User: The target is the phage gp6-like head-tail connector protein from Comamonadaceae.

Target sequence: MLLTQTITALGNEPVTVAEVKVSARIDDDITELDEQIKTLIASTRLMAEHECERGFLPHTLQLGFTGWPSGTLPAALITELVSVEVLDGTGWVLVDGFVLSQTICGTSEVVYTGDPEDLPALPEADGERVRVKVDVGCPANIRAYIIAMVAHQLTSTPGAQKADPPAYLNGLLDRERTWA

Starting minibinder: SSEMKKHKYKYGFSPELLVFKFFMDNKEKYKGYEPGDEVPEEILEDFKEEYGDDYDEEQLLQMYNIYVAAVKFFNN

Co-folded model of the target and the binder:
């Protein structure tokens, strides 16, 4: 049974400076704007997060279970299984043999591939006895939104009336909104 | 309401988003600020009133400067 979810690490921005430079047609060796681009990436991501009322920063998620994990994990964009650990006295011990499995619906499961008899016995304890770490990514629509918005800002003429961003960009956000 | 705010961010995953929301919710009050080495005192007092003193000062400064950049780059 899942008891806890904890973000244990935050990843890098979902978009790189290099990706923005390609979209904005800025040569890779022109680095004067790199710090500005980093700030624009962060600003645009946070604007998208605010608008959609959900987080988009890639991260590592730790899931605490009372026993061995089964069924669908509670995150939609799991990219990697980092570890599975079992409680052993006062510490946590790595357990091999688990893999990440993607379903047809785009959900993820953690599956043991070995002989079930080889799993460690669960200790006598109340609460978390198994913990799973996974990496979670950013939706592709949000990555596209950030790249296009930052490139648009970089290619606008300074001092002139700025053109509105392409209308399809709001559509990218709308697909990722949290519904009430 | 406070309960609706908690619901909207119960699936939020970072202190950064919470701090950014604080700035965005007060956008009209916090217009015309510039990037800098310190969070302006009036903003810091408002933040402490809502969230108390238990926060990362370096993170708040970083978020202030990201917010100022967002306002400048997307609204003008």
């Amino acid at each position: 049974m899942l008891l806890t979810q904890t973000i244990t690490a935050l990843g890098n921005e979902p978009v790189t400076v290099a990706e923005v430079k390609v979209s904005a047609r800025i040569d890779d060796d022109i680095t004067e704007l790199d710090e500005q681009i980093k700030t624009l990436i962060a600003s645009t991501r946070l604007m998208a997060e605010h608008e959609c009322e959900r987080g988009f920063l890639p991260h590592t998620l730790q899931l605490g279970f009372t026993g061995w994990p089964s069924g669908t994990l509670p995150a939609a964009l799991i990219t990697e299984l980092v570890s599975v650990e079992v409680l052993d006295g006062t510490g946590w011990v790595l357990v091999d043999g688990f893999v990440l499995s993607q379903t047809i619906c785009g959900t993820s499961e953690v599956v043991y591939t070995g002989d079930p008899e080889d799993l460690p016995a669960l200790p006598e304890a109340d609460g978390e006895r198994v913990r799973v770490k996974v990496d979670v990514g950013c939706p592709a629509n949000i990555r596209a939104y950030i790249i296009a918005m930052v490139a648009h800002q970089l290619t606008s003429t300074p001092g002139a009336q700025k053109a509105d961003p392409p209308a399809y960009l709001n559509g990218l956000l709308d697909r990722e909104r949290t519904w009430a | 309401s406070s309960e609706m705010k908690k619901h909207k961010y119960k699936y939020g995953f970072s202190p950064e988003l919470l701090v950014f929301k604080f700035f965005m919710d007060n956008k009209e009050k916090y217009k015309g600020y510039e990037p800098g080495d310190e969070v302006p005192e009036e903003i810091l007092e408002d933040f402490k009133e809502e969230y108390g003193d238990d926060y990362d000062e370096e993170q708040l400064l970083q978020m202030y400067n990201i917010y100022v950049a967002a306002v400048k780059f997307f609204n003008n």

Model: All structures and binding effects here are model predictions, so experiments might show something different.

User: Does the binder's Phe20His variant lose affinity for the target?

Model: Yes, its predicted affinity falls. Phe20, in the binder's second helix, rests against Leu46, Met47 and His50 on a target helix. With histidine there, the binder has no reliable placement. A smaller, more polar ring probably suits this largely hydrophobic patch less well. The starting sequence remains the working design.

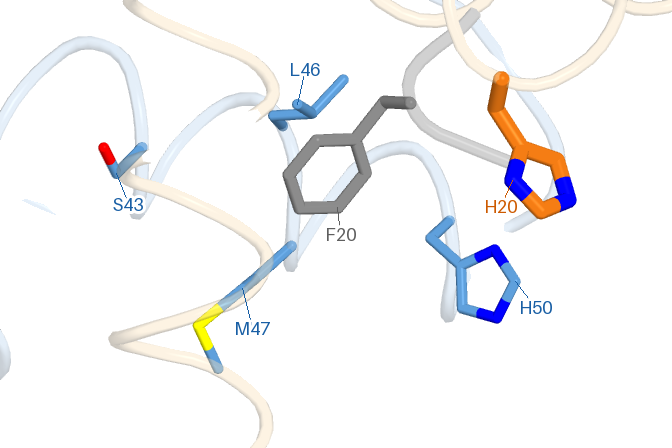
Phe20His, with the old side chain in gray, the new one in orange, and target Ser43, Leu46, Met47 and His50 in blue. Each close-up shows one of several predicted models, with close polar atoms joined by dashes; the discussion ignores those that don't recur across predictions.

User: Would you expect Ser14Gln, Phe20Trp and Ala70Val together to loosen the binder's hold?

Model: Yes, the modelled hold loosens. Ser14 lies against target Leu10, while Phe20 and Ala70 both meet target Met47. All three side chains grow, so crowding is plausible, but the candidate's position is too uncertain to show where.

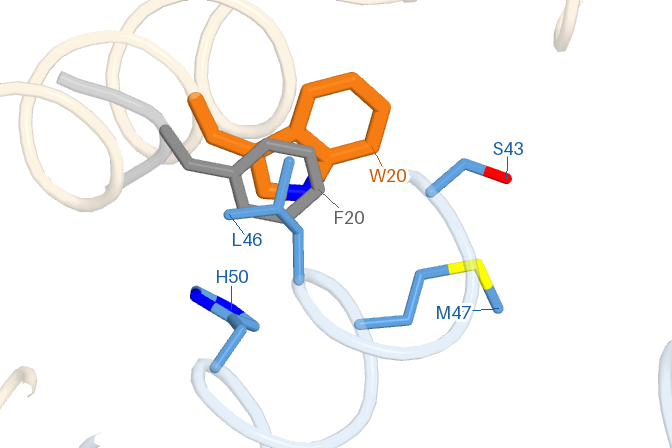
Phe20Trp beside target Leu46, Met47 and His50.

User: Is a candidate with Phe13Leu, Leu17Glu and Phe20Met a poorer binder than the working design?

Model: Yes, it is predicted to be poorer. Phe13 only grazes target Ile7 and Gly55, and Leu17 leans on target Glu49. Glutamate at 17 could repel that acid, but the Phe20 ring goes too, and no dependable complex emerges to separate the effects.

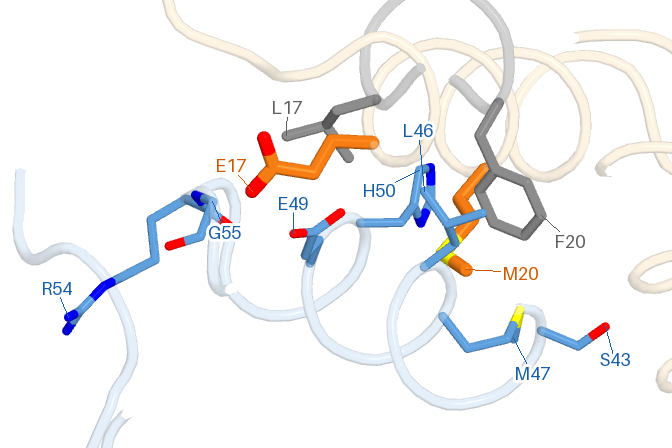
Leu17Glu and Phe20Met, overlaid on the earlier pose, near target Leu46, Met47, Glu49 and His50.

User: What are Phe20Arg and Met24Tyr likely to do to binding?

Model: They likely diminish it. Phe20 and Met24, a helical turn apart, jointly cover target Met47 and His50. Putting a charge and a bulky, rigid ring there may spoil the fit, though the new contacts cannot be resolved.

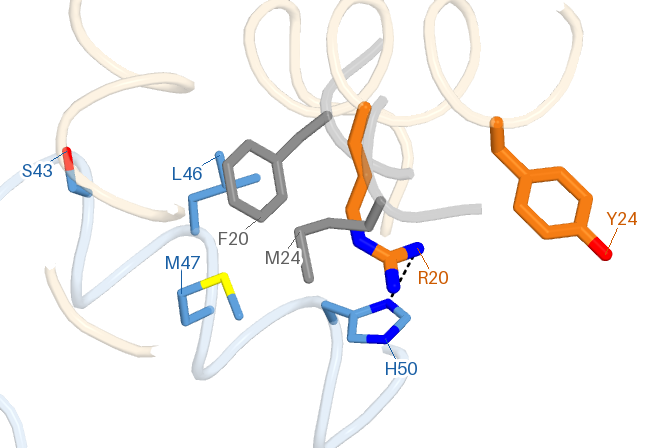
Phe20Arg and Met24Tyr by target Leu46, Met47 and His50.

User: Assume Phe13Met, Glu16Trp and Leu17Val are introduced. Is binding predicted to drop?

Model: Yes, it is predicted to drop. Glu16 forms a salt bridge with target Arg45, which tryptophan cannot do. The side chains next to target Gly55 and Glu49 also change, and without a trustworthy pose the cause stays open.

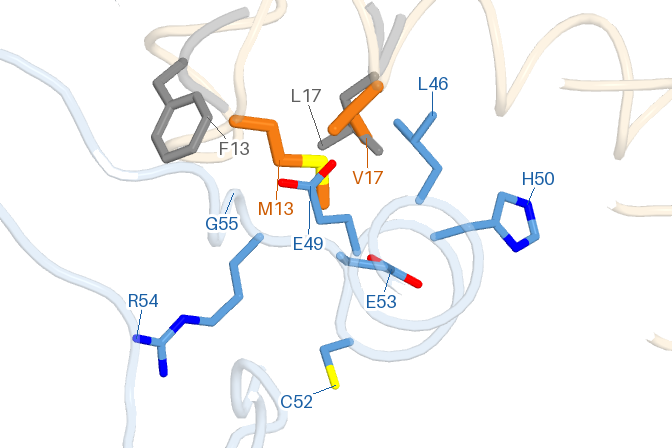
Phe13Met and Leu17Val, superposed on the earlier pose, near target Glu49, Arg54 and Gly55.

User: Can you tell me whether Glu16Tyr, Leu17Met and Met24Leu damage the interface?

Model: Yes, binding likely suffers. Tyrosine gives up the charge pairing with target Arg45, and the other substitutions reshape the hydrophobic side chains facing target Glu49, Met47 and His50. The binder finds no convincing orientation, so no single substitution can be blamed.

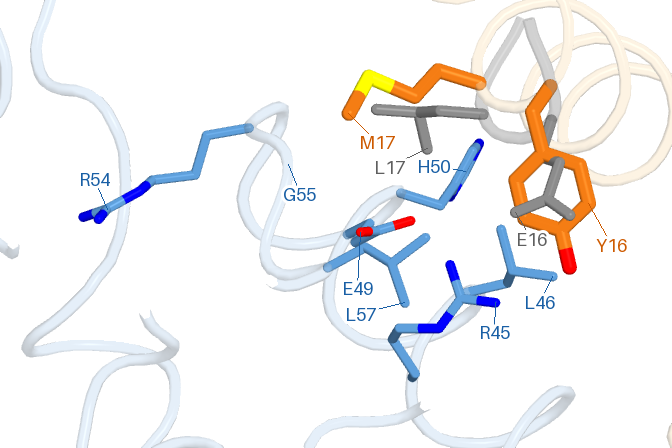
Glu16Tyr and Leu17Met, set onto the earlier pose, with target Arg45, Leu46 and Glu49.

User: Does a candidate carrying Glu16Asp, Phe20Glu and Met24Tyr lose affinity?

Model: Yes, computed affinity declines. Aspartate keeps the charge that pairs with target Arg45 but has less reach, tyrosine adds bulk by target His50, and glutamate brings a charge to target Leu46 and Met47. Burying that charge would be costly, although the docking is too uncertain to confirm it. The working design is still the starting sequence.

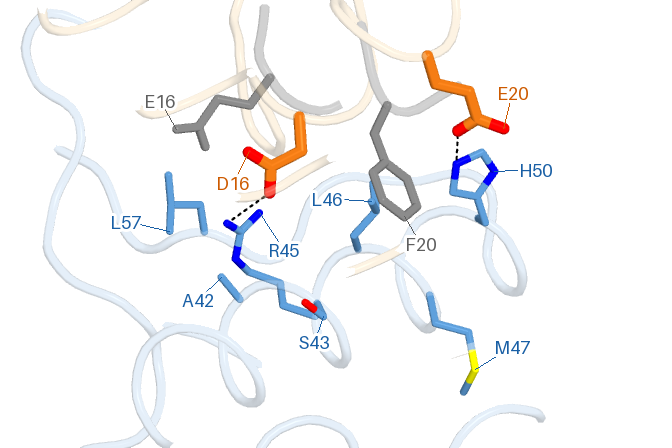
Glu16Asp and Phe20Glu near target Arg45, Leu46, Met47 and His50.

User: Would you expect Gln62Lys to loosen the hold?

Model: No, it is predicted to tighten it. Position 62 is in the binder's fourth helix, and neither glutamine nor lysine makes lasting contact with the target, so the contacts do not explain the gain. Lys62 joins the working design.

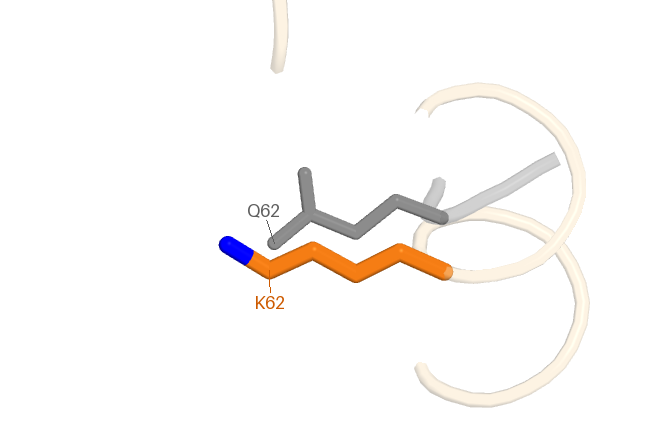
Gln62Lys, with no target residue near enough to draw.

User: Is the candidate with Ile66Val and Phe73Met a poorer binder than the working design?

Model: No, it is modelled as a better one. In the fourth helix, Val66 keeps isoleucine's contacts with target Ala42 and Ser43, including a backbone hydrogen bond to Ser43. Met73 sits against target Leu40, Met149 and Gln153 as phenylalanine does, but lacks its backbone hydrogen bond to target Lys162. Slimmer hydrophobic side chains may settle in more easily, though their separate contributions are unknown. Both are carried forward.

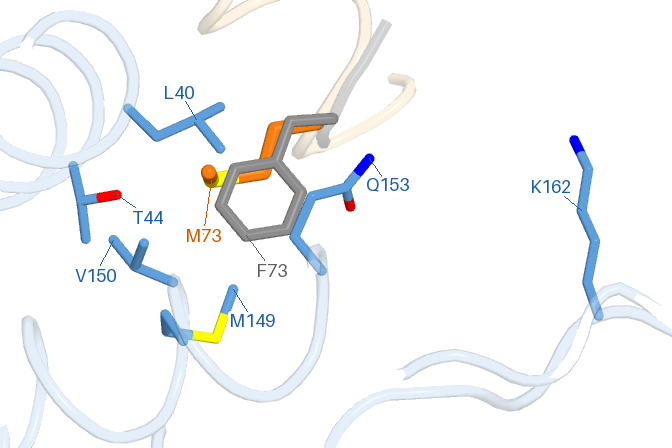
Phe73Met among target Leu40, Met149, Gln153 and Lys162.

User: What are Glu16Arg and Phe20Met likely to do to binding?

Model: They likely diminish it sharply. Glu16 pairs with target Arg45 while lying near the like-charged target Glu13. Arginine could favor Glu13 but would repel Arg45, and methionine removes the ring covering target Leu46 and Met47. Either change could contribute, and the candidate has no credible pose.

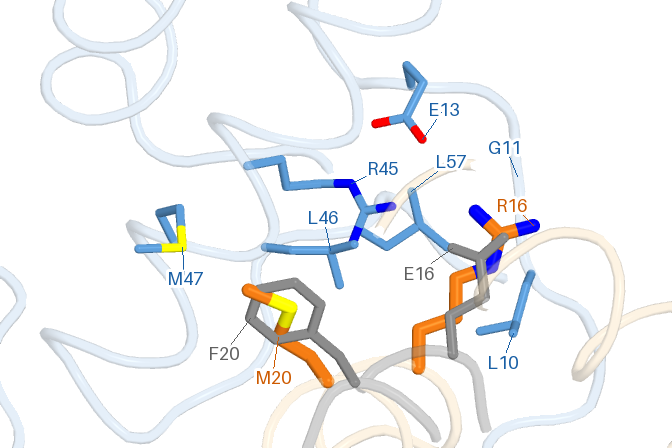
Glu16Arg and Phe20Met with target Glu13, Arg45, Leu46 and Met47.

User: Assume Leu17Ser is introduced. Is binding predicted to drop?

Model: No, it is predicted to rise. Leucine presses against target Leu46 and Glu49, whereas serine hydrogen-bonds to Glu49. Binder Phe13 also gains contact with target Gly55. A small hydroxyl group seems a better partner for the carboxylate than a hydrocarbon side chain. Ser17 enters the working design.

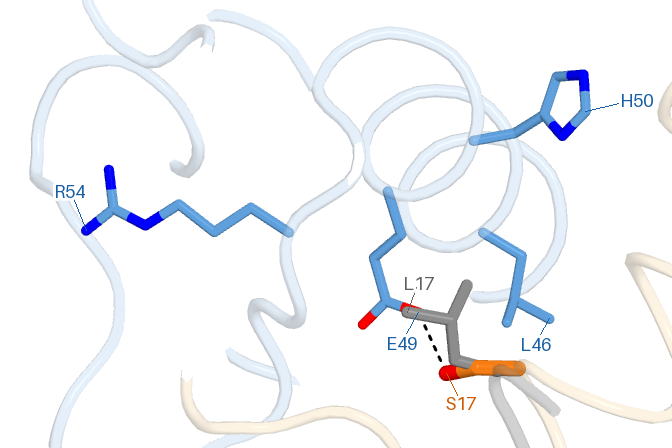
Leu17Ser next to target Leu46 and Glu49.

User: Can you tell me whether Phe13Tyr damages the interface?

Model: No, binding likely holds about level. Both rings lie along the target loop of Glu53, Arg54 and Gly55, and tyrosine adds hydrogen bonds to the backbone of Glu53 and Arg54. These may only repay the cost of displacing water. Phe13 stays.

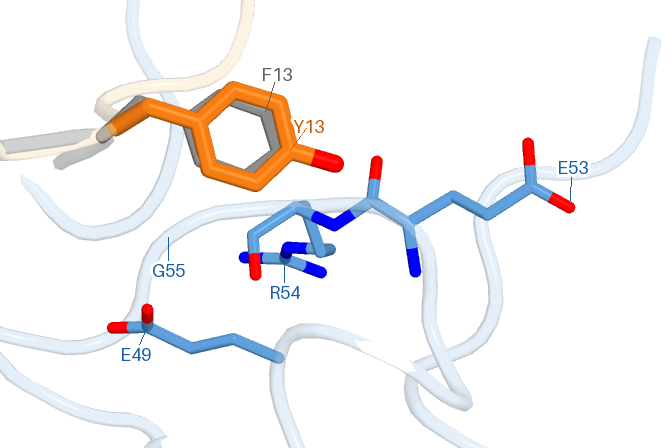
Phe13Tyr against target Glu53, Arg54 and Gly55.

User: Does the Ala69Lys variant lose affinity?

Model: Yes, predicted affinity falls steeply. Ala69, in the fourth helix, just brushes target Thr39, Leu40 and Ser43, while lysine finds no stable partner. Binder Val66 loses target Ala42 and binder Met73 loses target Val150, despite gains between Met73 and target Leu40 and between binder Tyr11 and target Arg54. A long, charged side chain probably disturbs how the two helices meet, so alanine remains.

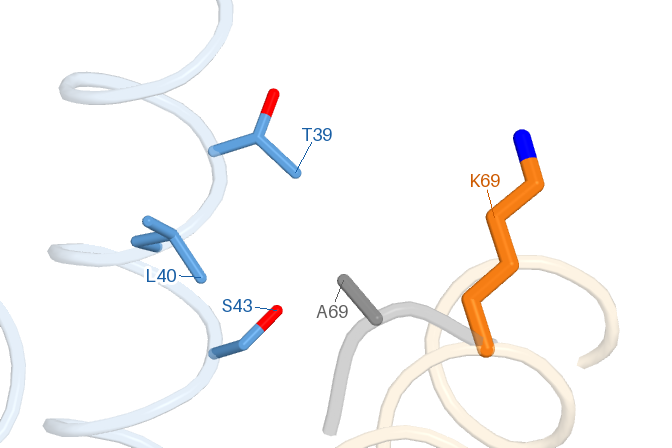
Ala69Lys facing target Thr39, Leu40 and Ser43.

User: Would you expect Met63Gln and Asn76Gln to loosen the hold?

Model: No, the computed hold is essentially unchanged. Met63 rests on target Leu46, which glutamine only skims, and the binder's terminal residue loses its faint contact with target Lys162. Neither contact appears essential, but the pair brings no advantage and is not kept.

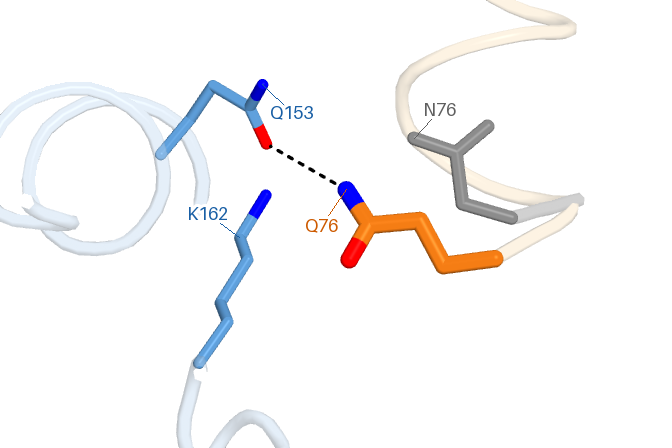
Asn76Gln near target Gln153 and Lys162.

User: Is a candidate with Ser1Asp, Tyr11Pro and Phe13Met a poorer binder than the working design?

Model: No, it is predicted to be roughly equivalent. Position 1 stays clear of the target. Tyr11, in a binder loop, hydrogen-bonds to target Gln5 and touches target Pro74, while proline instead makes a backbone-to-backbone hydrogen bond with target Gly55. Met13 retains target Arg54 but not Glu53 or Gly55. Gains and losses may cancel, and the working design is unchanged.

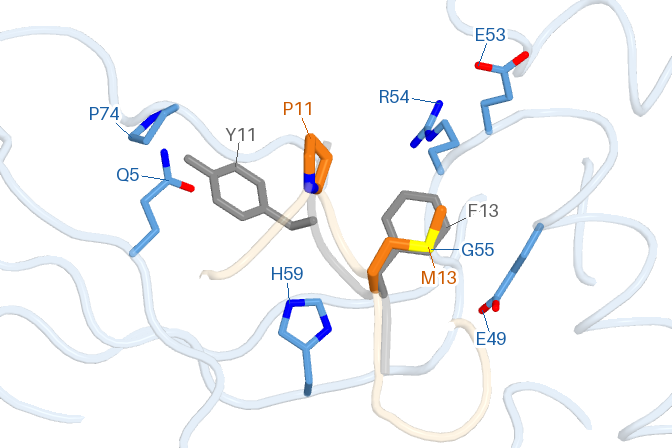
Tyr11Pro and Phe13Met with target Gln5, Arg54, Gly55 and Pro74.

User: What is Phe20Lys likely to do to binding?

Model: It likely diminishes it greatly. Lysine abandons target Leu46 and Met47 for His50, and the binder shifts. Although binder Ser14 gains a hydrogen bond to target Arg45, Ser17 loses its bond to target Glu49, and Phe13 leaves target Glu53 and Arg54. This suggests the hydrophobic ring holds its neighbors in register. Phe20 is retained.

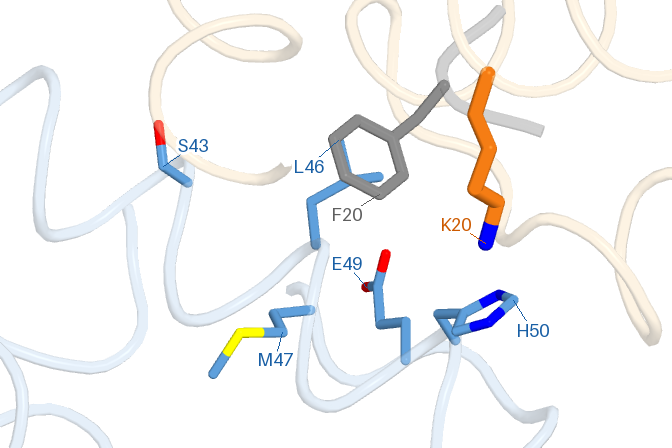
Phe20Lys by target Leu46, Met47 and His50.

User: Assume Tyr11Arg, Glu16Ser and Phe74Gln are introduced. Is binding predicted to drop?

Model: No, it is predicted to rise. Arg11 trades target Gln5 and Pro74 for Arg54 and Thr178, and forms a backbone hydrogen bond with target Gly55. Binder Tyr9 takes up Gln5, and both touches and hydrogen-bonds to target His59. Ser16 replaces the salt bridge to target Arg45 with a hydrogen bond, removing a negative charge near target Glu13.

There are losses too: Gln74 only grazes target Met47, where phenylalanine covers Thr44, Met47 and Met149, and binder Met73 loses target Val150. The loop's new contacts and the eased repulsion may outweigh these, but no substitution can be credited alone. All three join the working design.

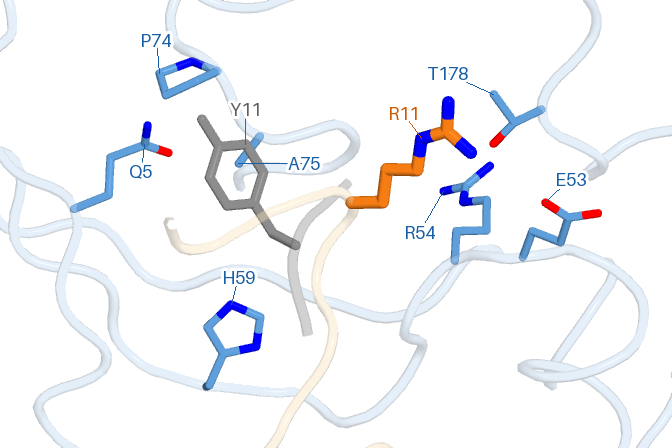
Tyr11Arg with target Gln5, Arg54, Pro74 and Thr178.

User: Can you tell me whether Gly12Asn damages the interface?

Model: Yes, binding likely suffers badly. Gly12 lies lightly against target Gly55, Phe56 and His59, and asparagine keeps none of this. Binder Tyr9 loses target Ile7 and His59, hydrogen bond included, while binder Ser14 picks up target Leu10. Glycine probably allows a close approach or a backbone bend that positions the loop, and it stays.

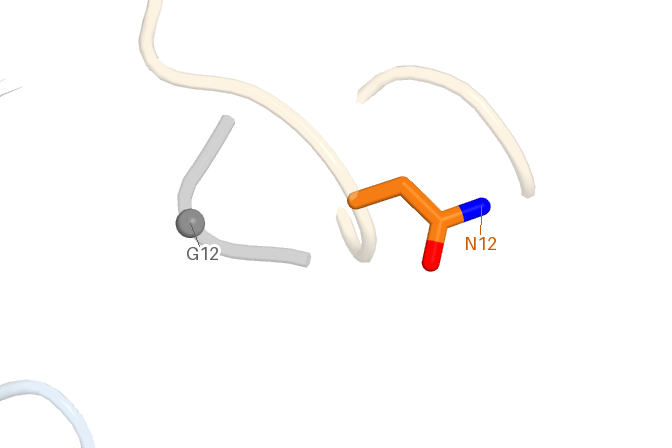
Gly12Asn, with the old binder overlaid on the new pose and no target residue close enough to draw.

User: Which design comes out best overall?

Model: It is the one carrying Tyr11Arg, Glu16Ser, Leu17Ser, Gln62Lys, Ile66Val, Phe73Met and Phe74Gln. It is predicted to bind far better than the start, with a confidently modelled interface.

Final sequence: SSEMKKHKYKRGFSPSSLVFKFFMDNKEKYKGYEPGDEVPEEILEDFKEEYGDDYDEEQLLKMYNVYVAAVKMQNN

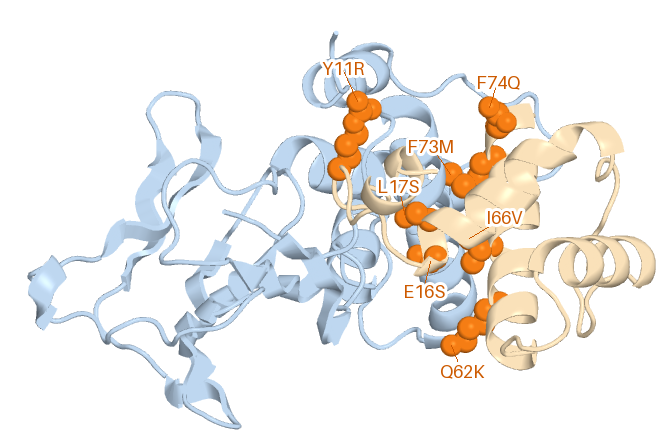
The whole final complex, with the target in pale blue, the binder in pale orange and the side chains that differ from the start as orange spheres.

User: What does this target want from a binder?

Model: The predictions favor hydrophobic cover for the target helix bearing Leu40, Leu46 and Met47. Binder Phe20 is central, as every candidate replacing it, alone or in combination, fares worse. Met24 and Ala70 share target Met47, while Val66 and Met73 supply modestly sized hydrophobic side chains farther along. Positions 63 and 74 appear to tolerate glutamine.

Beside that patch, the predictions favor small hydrogen-bonding residues: Ser17 for target Glu49 and, on less direct evidence, Ser16 for target Arg45. In the binder's loop, Tyr9 meets target Gln5, Ile7, His59 and Leu61, the backbone of Arg11 pairs with target Gly55, and phenylalanine or tyrosine at 13 covers target Glu53 to Gly55. Lys62 is favored without a visible reason.

The changes to avoid are polar or charged residues at 20, a long charged side chain in place of Ala69, and added bulk at Gly12. Those last two small residues hardly touch the target, yet enlarging either carries a large predicted cost.